Minibinder variants against a Burkholderiales transposase helix-turn-helix protein

A site rich in arginine poses a particular chemical problem: its charged side chains are flexible and well solvated, so a binder must make up for the water it displaces. The transposase IS204/IS1001/IS1096/IS1165 helix-turn-helix domain-containing protein from Burkholderiales presents such a site, here paired with a 91-residue minibinder. All structures and effects on binding described here are computed, not measured.

Target sequence: MRHRTASSGVCPSCQHQGLLQRHAIRPCWWRDVPQDGRPQVRRGHIVRWRCPACQQTHSCVPEWALPGKRLTRALDSWVREALRTGQSARAVARGCGVDEKTVRTWGNTS

Starting binder: MLSKEKVEEIVKIAVKIYKEDFAEGFLTYEEKLQGMAESADELVEDYGYPKEDVREAARAAKENPSLFEDSATSELFVEVVLNGKYLKYLQ

Computed backbone of the complex, before any changes:
């Protein structure tokens, strides 16, 4: 494993403030807004850091991505607007590259 | 043979990083397996656990699933490790 540079912040688990140790950097993909009716992905990295106080690791995603959801904030907004304006769940699912069932439950999430 | 506490440690780390990366994503079952396989490989590559310990932890978790709060997610860990699905480093 390559040497990790340190950064600063607040640990979500123990609230320790200070120097955090970068643990890993992993390539990742997120679903993005369709283009020409076709599913898209945006690539980036997840940065994993470790709290020196409690030894727990935590992940950061790019600002344009939703934590833990493998989708961009733009796609989330796009889907919610499409559903609000009356597009069918089937049409939205086809554009996103996900199951129709997934889209039908999408509006219940925050 | 790993202690119960060590089994719990290994499985909890894999589940935690999986949930941080994939928890509420719009993933197919196969994509969930791929995501958990990435998390299991990280145990070896990034956390430094011996491969044999990770495999033993998966066997122990299969035998005692009630030890874990999130049995559905820990079952993904057991599936990828014991059946070798999508693994790059743990094989």
């Amino acid at each position: 494993m390559r040497h990790r540079t340190a950064s600063s912040g607040v640990c979500p688990s123990c609230q320790h403030q200070g120097l955090l140790q970068r643990h890993a950097i992993r390539p990742c993909w997120w679903r993005d807004v369709p283009q020409d009716g076709r599913p898209q992905v945006r690539r980036g990295h997840i940065v994993r850091w470790r709290c020196p106080a409690c030894q727990q690791t935590h992940s950061c995603v790019p600002e344009w991505a939703l934590p833990g959801k493998r989708l961009t904030r733009a796609l989330d907004s796009w889907v919610r607007e499409a559903l609000r304006t009356g597009q069918s769940a089937r049409a939205v699912a086809r554009g996103c590259g996900v199951d129709e069932k997934t889209v039908r439950t999408w509006g219940n999430t925050s | 043979m790993l202690s119960k506490e060590k089994v719990e440690e290994i499985v909890k780390i894999a589940v935690k990083i999986y949930k941080e990366d994939f928890a509420e994503g719009f993933l197919t079952y196969e994509e969930k397996l791929q995501g958990m396989a990435e998390s299991a490989d990280e145990l070896v590559e990034d956390y430094g656990y011996p491969k044999e310990d990770v495999r033993e932890a998966a066997r122990a978790a299969k035998e005692n699933p009630s030890l874990f709060e999130d049995s559905a997610t820990s079952e993904l860990f057991v599936e990828v490790v014991l059946n070798g699905k999508y693994l790059k480093y743990l094989q």

Each round makes replacements in the working design, the best binder so far, and is judged against it.

Round 1, p.Asp21Ala/p.Tyr47Ile, is predicted to weaken binding greatly. In the starting binder, Asp21 of helix 1 forms a salt bridge with target Arg48 and rests against target Ile46. Binder Tyr47 of helix 2 lies against target His23 and hydrogen-bonds to target Thr57. Neither new side chain can make those polar bonds, which may explain the loss, but the variant cannot be placed reliably on the target. The start remains the working design.

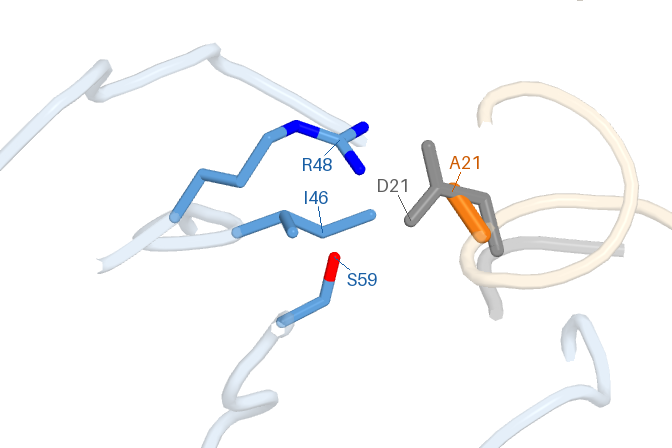
Binder p.Asp21Ala, with the old side chain gray, the new one orange, and target Ile46, Arg48 and Ser59 blue. Dashes in these pictures mark polar contacts in a single prediction; a bond that most other predictions lack is treated as absent in the text.

In round 2, p.Glu24Gln/p.Glu45Trp is predicted to weaken binding. Binder Glu24, in the loop after helix 1, only grazes target Gly68, while binder Glu45 in helix 2 pairs with target Arg26. The variant's position is too uncertain to show what either new residue does, and both are dropped.

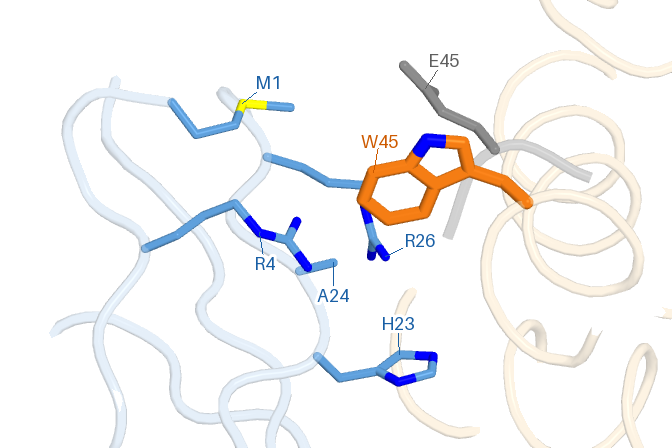
Binder p.Glu45Trp with target His23, Ala24 and Arg26.

Round 3 introduces p.Phe22Asn, which is predicted to strengthen binding greatly. At the end of binder helix 1, the phenylalanine lies against target Arg70; asparagine hydrogen-bonds to it instead, while the backbone of binder Asp21 loses its bond to that arginine. A compact amide that accepts a hydrogen bond plausibly suits this polar spot better than a bulky ring. Asn22 enters the working design.

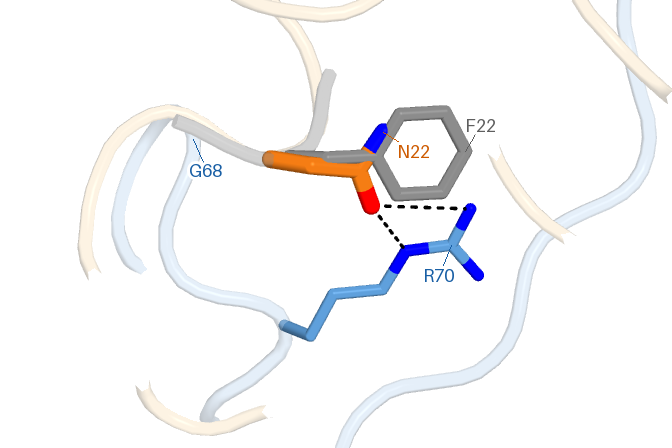
Binder p.Phe22Asn with target Gly68 and Arg70.

The round 4 pair, p.Ile17Asn/p.Glu45Lys, is predicted to strengthen binding. In binder helix 1, Ile17 only skims target Arg48 and Thr57, whereas Asn17 settles against that arginine. Binder Lys45 gives up the salt bridge to target Arg26 and just brushes target Ile25, but binder Asp21 and Glu38 gain contacts with Arg26. That exchange of partners may offset the lost bridge, though neither replacement can be credited alone. Both are carried forward.

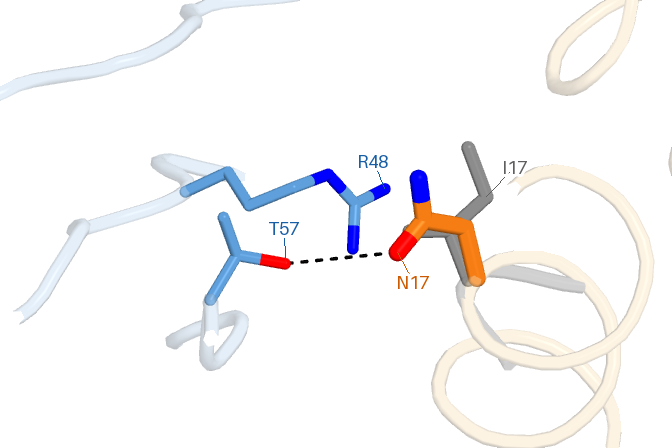
Binder p.Ile17Asn with target Arg48 and Thr57.

Round 5 tests p.Phe26Arg and is predicted to weaken binding. The phenylalanine in the binder's loop nestles among target Lys69, Leu71, Thr102 and Trp106. Arginine keeps the backbone hydrogen bond to target Arg31, but of those four neighbours it retains only Thr102 and Trp106. This partly nonpolar patch probably prefers an aromatic ring to a charged chain, and Phe26 stays.

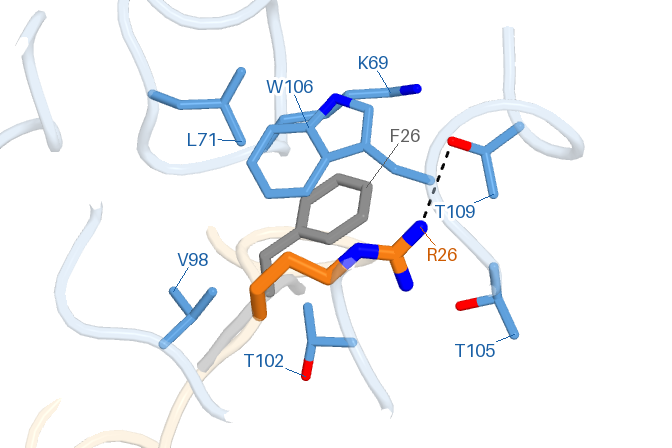
Binder p.Phe26Arg with target Lys69, Leu71, Thr102 and Trp106.

With p.Lys45Trp in round 6, binding is predicted to weaken. The binder lysine's faint touch on target Ile25 disappears, and tryptophan finds no lasting partner, although binder Asp46 regains contact with target His23. These small shifts do not explain the result. Lys45 is kept.

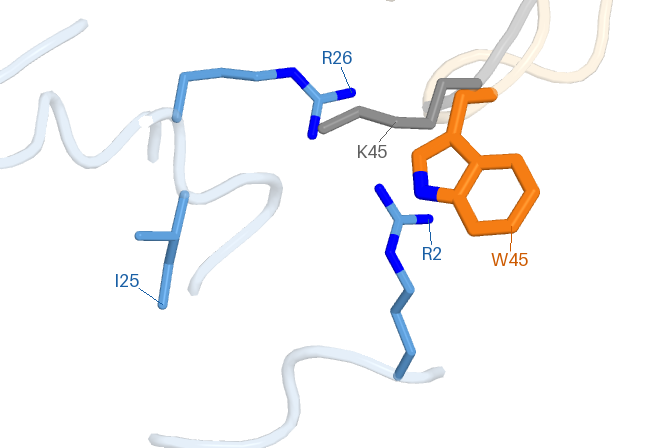
Binder p.Lys45Trp with target Arg2, Ile25 and Arg26.

Round 7, p.Asn22Gln/p.Lys45Glu, is predicted to weaken binding. One methylene longer than asparagine, binder Gln22 touches target Val61, Gly68 and Arg70, but its hydrogen bond moves from Arg70 to the Gly68 backbone. Binder Glu45 does not recover its earlier salt bridge. Either replacement could be responsible, and neither is retained.

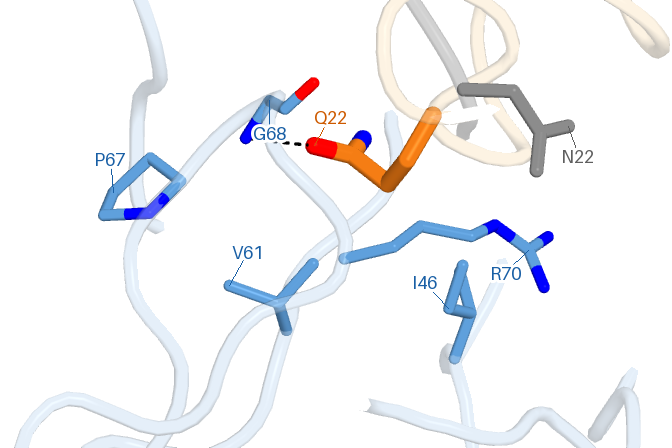
Binder p.Asn22Gln with target Val61, Gly68 and Arg70.

In round 8, p.Asp70Tyr is predicted to leave binding about the same. This binder loop position has no persistent contact with the target as either residue, which probably accounts for its indifference. The working design keeps its aspartate.

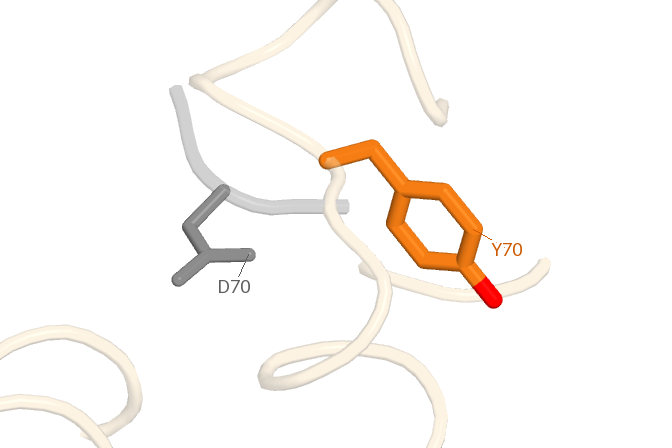
Binder p.Asp70Tyr, with the old binder laid onto the new pose and no target residue near enough to draw.

Round 9 combines p.Glu20Arg/p.Glu31Asp and is predicted to weaken binding sharply. Binder Glu20 in helix 1 forms a salt bridge with target Arg48 and hydrogen-bonds to the backbone of target Ser59. Arginine bonds to target Thr57 and Ser59, but brings positive charge close to Arg48. In binder helix 2, the shorter Asp31 keeps the bridge to target Arg31 while losing contact with target Trp29. Repulsion and lost packing may both contribute, and the pair is discarded.

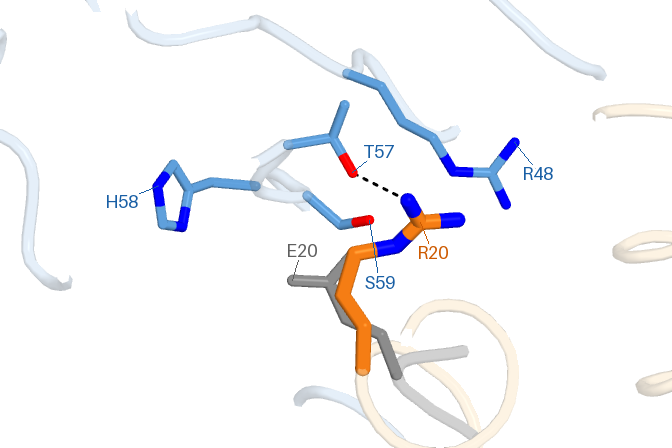
Binder p.Glu20Arg with target Arg48, Thr57, His58 and Ser59.

For round 10, p.Asn17Leu/p.Asn22Ile, the prediction is much weaker binding. Binder Leu17 still meets target Arg48, and binder Ile22 lies against target Arg70 without the hydrogen bond. Bonds from binder Glu20 and Asp21 to target Ser59 also shift or vanish. Hydrocarbon seems a poor substitute for an amide beside at least one of these arginines, and both asparagines stay.

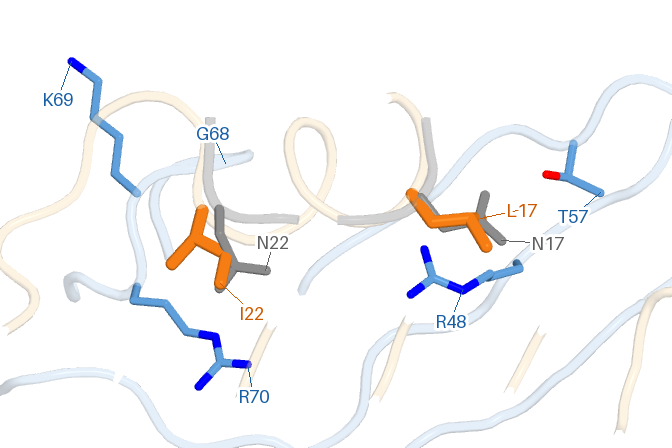
Binder p.Asn17Leu/p.Asn22Ile with target Arg48, Thr57 and Arg70.

Round 11 brings p.Asn22Tyr/p.Gly25Thr, predicted to weaken binding greatly. Binder Tyr22 touches target Arg70 but hydrogen-bonds to target Arg26, against which binder Glu38 no longer rests. In the binder's loop, Thr25 scarcely reaches target Thr102, where glycine had no regular partner. The large ring may intrude, or the loop may need glycine's flexibility. Neither replacement is kept.

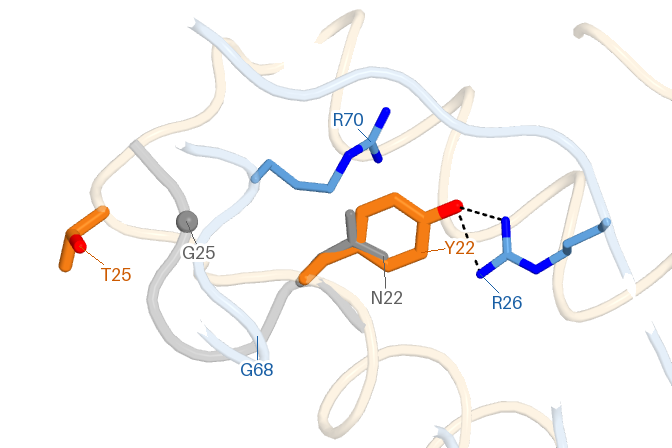
Binder p.Asn22Tyr/p.Gly25Thr with target Arg26, Gly68 and Arg70.

In round 12, p.Asn17Glu/p.Asn22Ser is predicted to weaken binding by a wide margin. Binder Glu17 adds a salt bridge to target Arg48 and a hydrogen bond to target Thr57, and binder Ser22 still bonds to target Arg70. However, binder Glu20 loses its hold on target His58 and the Ser59 backbone. The contacts do not readily explain so large a loss. The working design is unchanged.

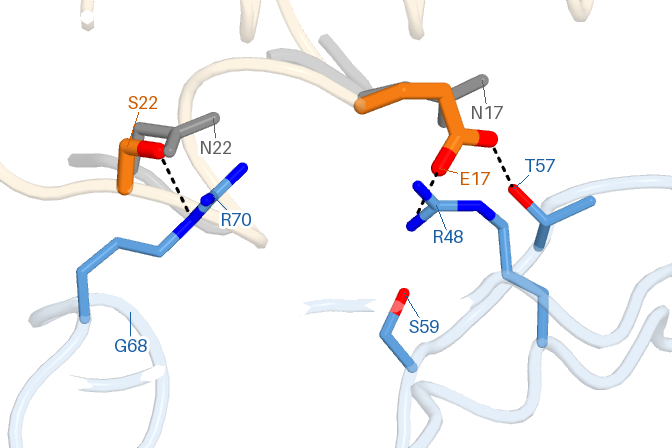
Binder p.Asn17Glu/p.Asn22Ser with target Arg48, Thr57, Ser59 and Arg70.

Round 13, p.Asn22Gln/p.Glu24Met, is predicted to weaken binding severely. Binder Met24 reaches target Lys69, where glutamate had no stable contact, but binder Gln22 only grazes target Gly68, Lys69 and Arg70. The hydrogen bond to Arg70 goes, as does the bridge from binder Glu20 to target Arg48. The added packing apparently cannot repay these losses, and the pair is dropped.

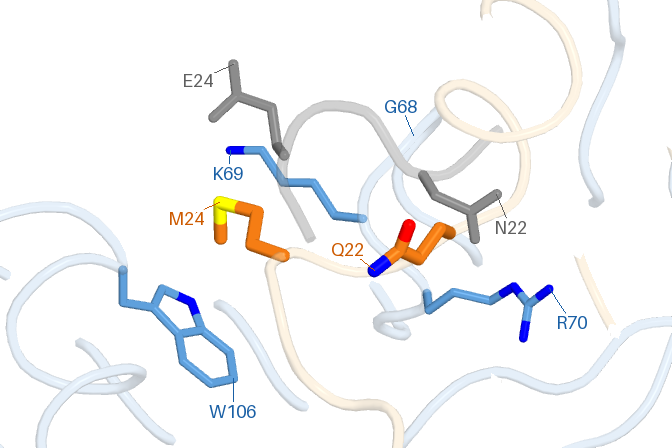
Binder p.Asn22Gln/p.Glu24Met with target Gly68, Lys69 and Arg70.

The replacements of round 14, p.Glu20Arg/p.Glu38Arg, are predicted to weaken binding greatly. In the working design, Glu20 pairs with target Arg48, and Glu38 of helix 2 bridges target Arg26 and Arg70. Reversing both charges probably turns attraction into repulsion, although no dependable model of the complex emerges to confirm it. Both glutamates remain.

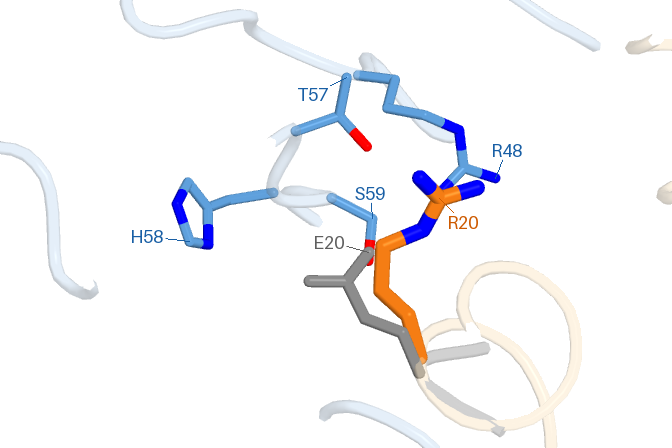
Binder p.Glu20Arg, with the variant laid onto the earlier design's pose, beside target Arg48, Thr57, His58 and Ser59.

With p.Asn22Ala/p.Glu24His in round 15, binding is predicted to be far weaker. Binder Ala22 touches target Arg70 but has no side-chain group to hydrogen-bond with, and binder His24, like the glutamate before it, finds no steady partner. Binder Glu20 also loses its bridge to target Arg48. The missing polar bonds are a plausible cause, and the variant is set aside.

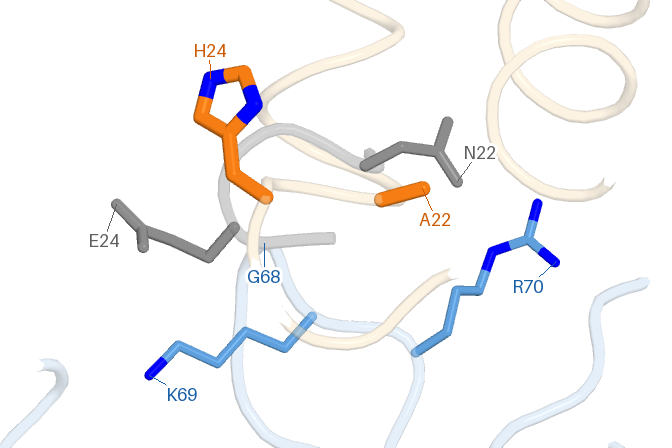
Binder p.Asn22Ala/p.Glu24His with target Gly68, Lys69 and Arg70.

Round 16 applies p.Glu24Leu/p.Glu38Tyr, which is predicted to weaken binding. Binder position 24 remains without a lasting contact. Binder Tyr38 lies against target Arg26 and Pro27, but forfeits the salt bridges to target Arg26 and Arg70. That lost charge pairing is the likelier cause, though it is not tested alone. Neither replacement is adopted.

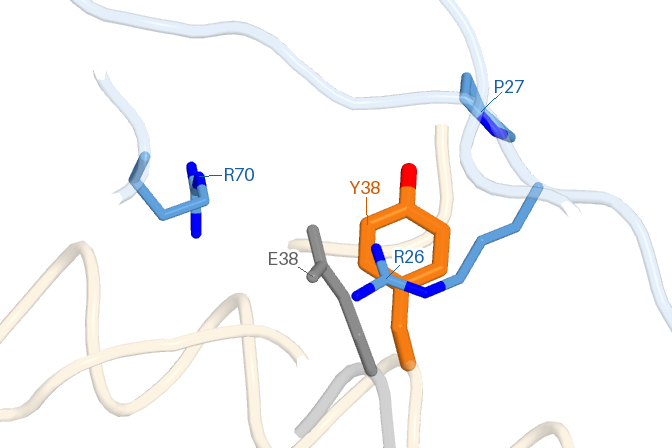
Binder p.Glu38Tyr with target Arg26, Pro27 and Arg70.

In round 17, p.Ala23Gly/p.Asp46Asn is predicted to strengthen binding. In the binder's loop, Gly23 preserves alanine's backbone hydrogen bond with target Gly68. In binder helix 2, Asn46 keeps aspartate's contact with target Ala24, and also rests against target His23 and hydrogen-bonds to its backbone. The amide can donate a hydrogen bond where a carboxylate cannot, and glycine may let the loop settle more easily, but their contributions cannot be separated. Both join the working design.

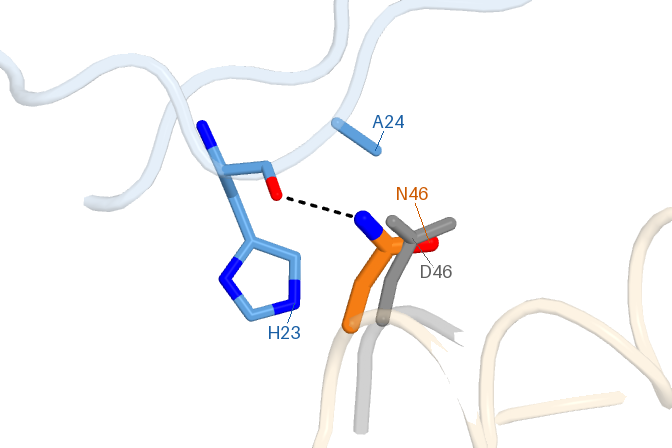
Binder p.Asp46Asn with target His23 and Ala24.

The best design overall carries p.Ile17Asn/p.Phe22Asn/p.Ala23Gly/p.Glu45Lys/p.Asp46Asn. It is predicted to bind far more strongly than the start, and its interface is modelled with confidence.

Final binder: MLSKEKVEEIVKIAVKNYKEDNGEGFLTYEEKLQGMAESADELVKNYGYPKEDVREAARAAKENPSLFEDSATSELFVEVVLNGKYLKYLQ

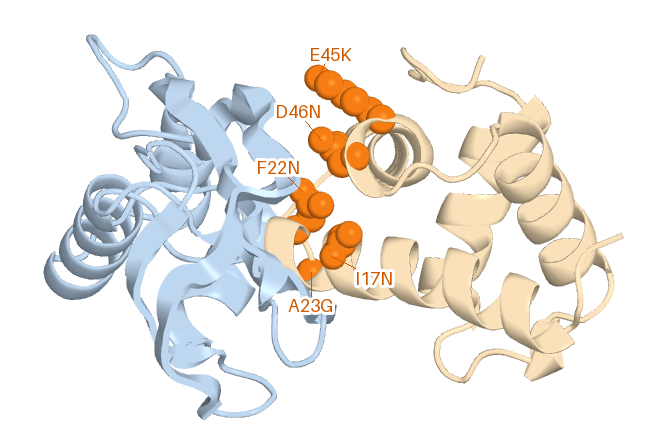
The whole final complex, with the target pale blue, the binder pale orange, and side chains that differ from the start as orange spheres.

The predictions favor a binder that meets the target's arginines with well-placed acids. Binder Glu20, Asp21 and Glu42 pair with target Arg48, the latter two also with target Arg26. Binder Glu38 lies against that same Arg26, and binder Glu31 pairs with target Arg31. Negative charge is not favored everywhere, since the best design has lysine at 45 and asparagine at 17 and 46.

The clearest single preference is for asparagine at binder position 22, hydrogen-bonded to target Arg70. Every variant that replaces it is predicted to bind more weakly, though each carries a second replacement. The models also favor binder Phe26 against target Thr102 and Trp106, and retain binder Tyr47 beside target His23 and Thr57 and a glycine-rich binder loop whose backbone bonds to target Gly68. They argue against arginine at binder positions 20, 26 and 38, tryptophan at 45, and trading the polar bonds of positions 21, 22 and 38 for nonpolar contact.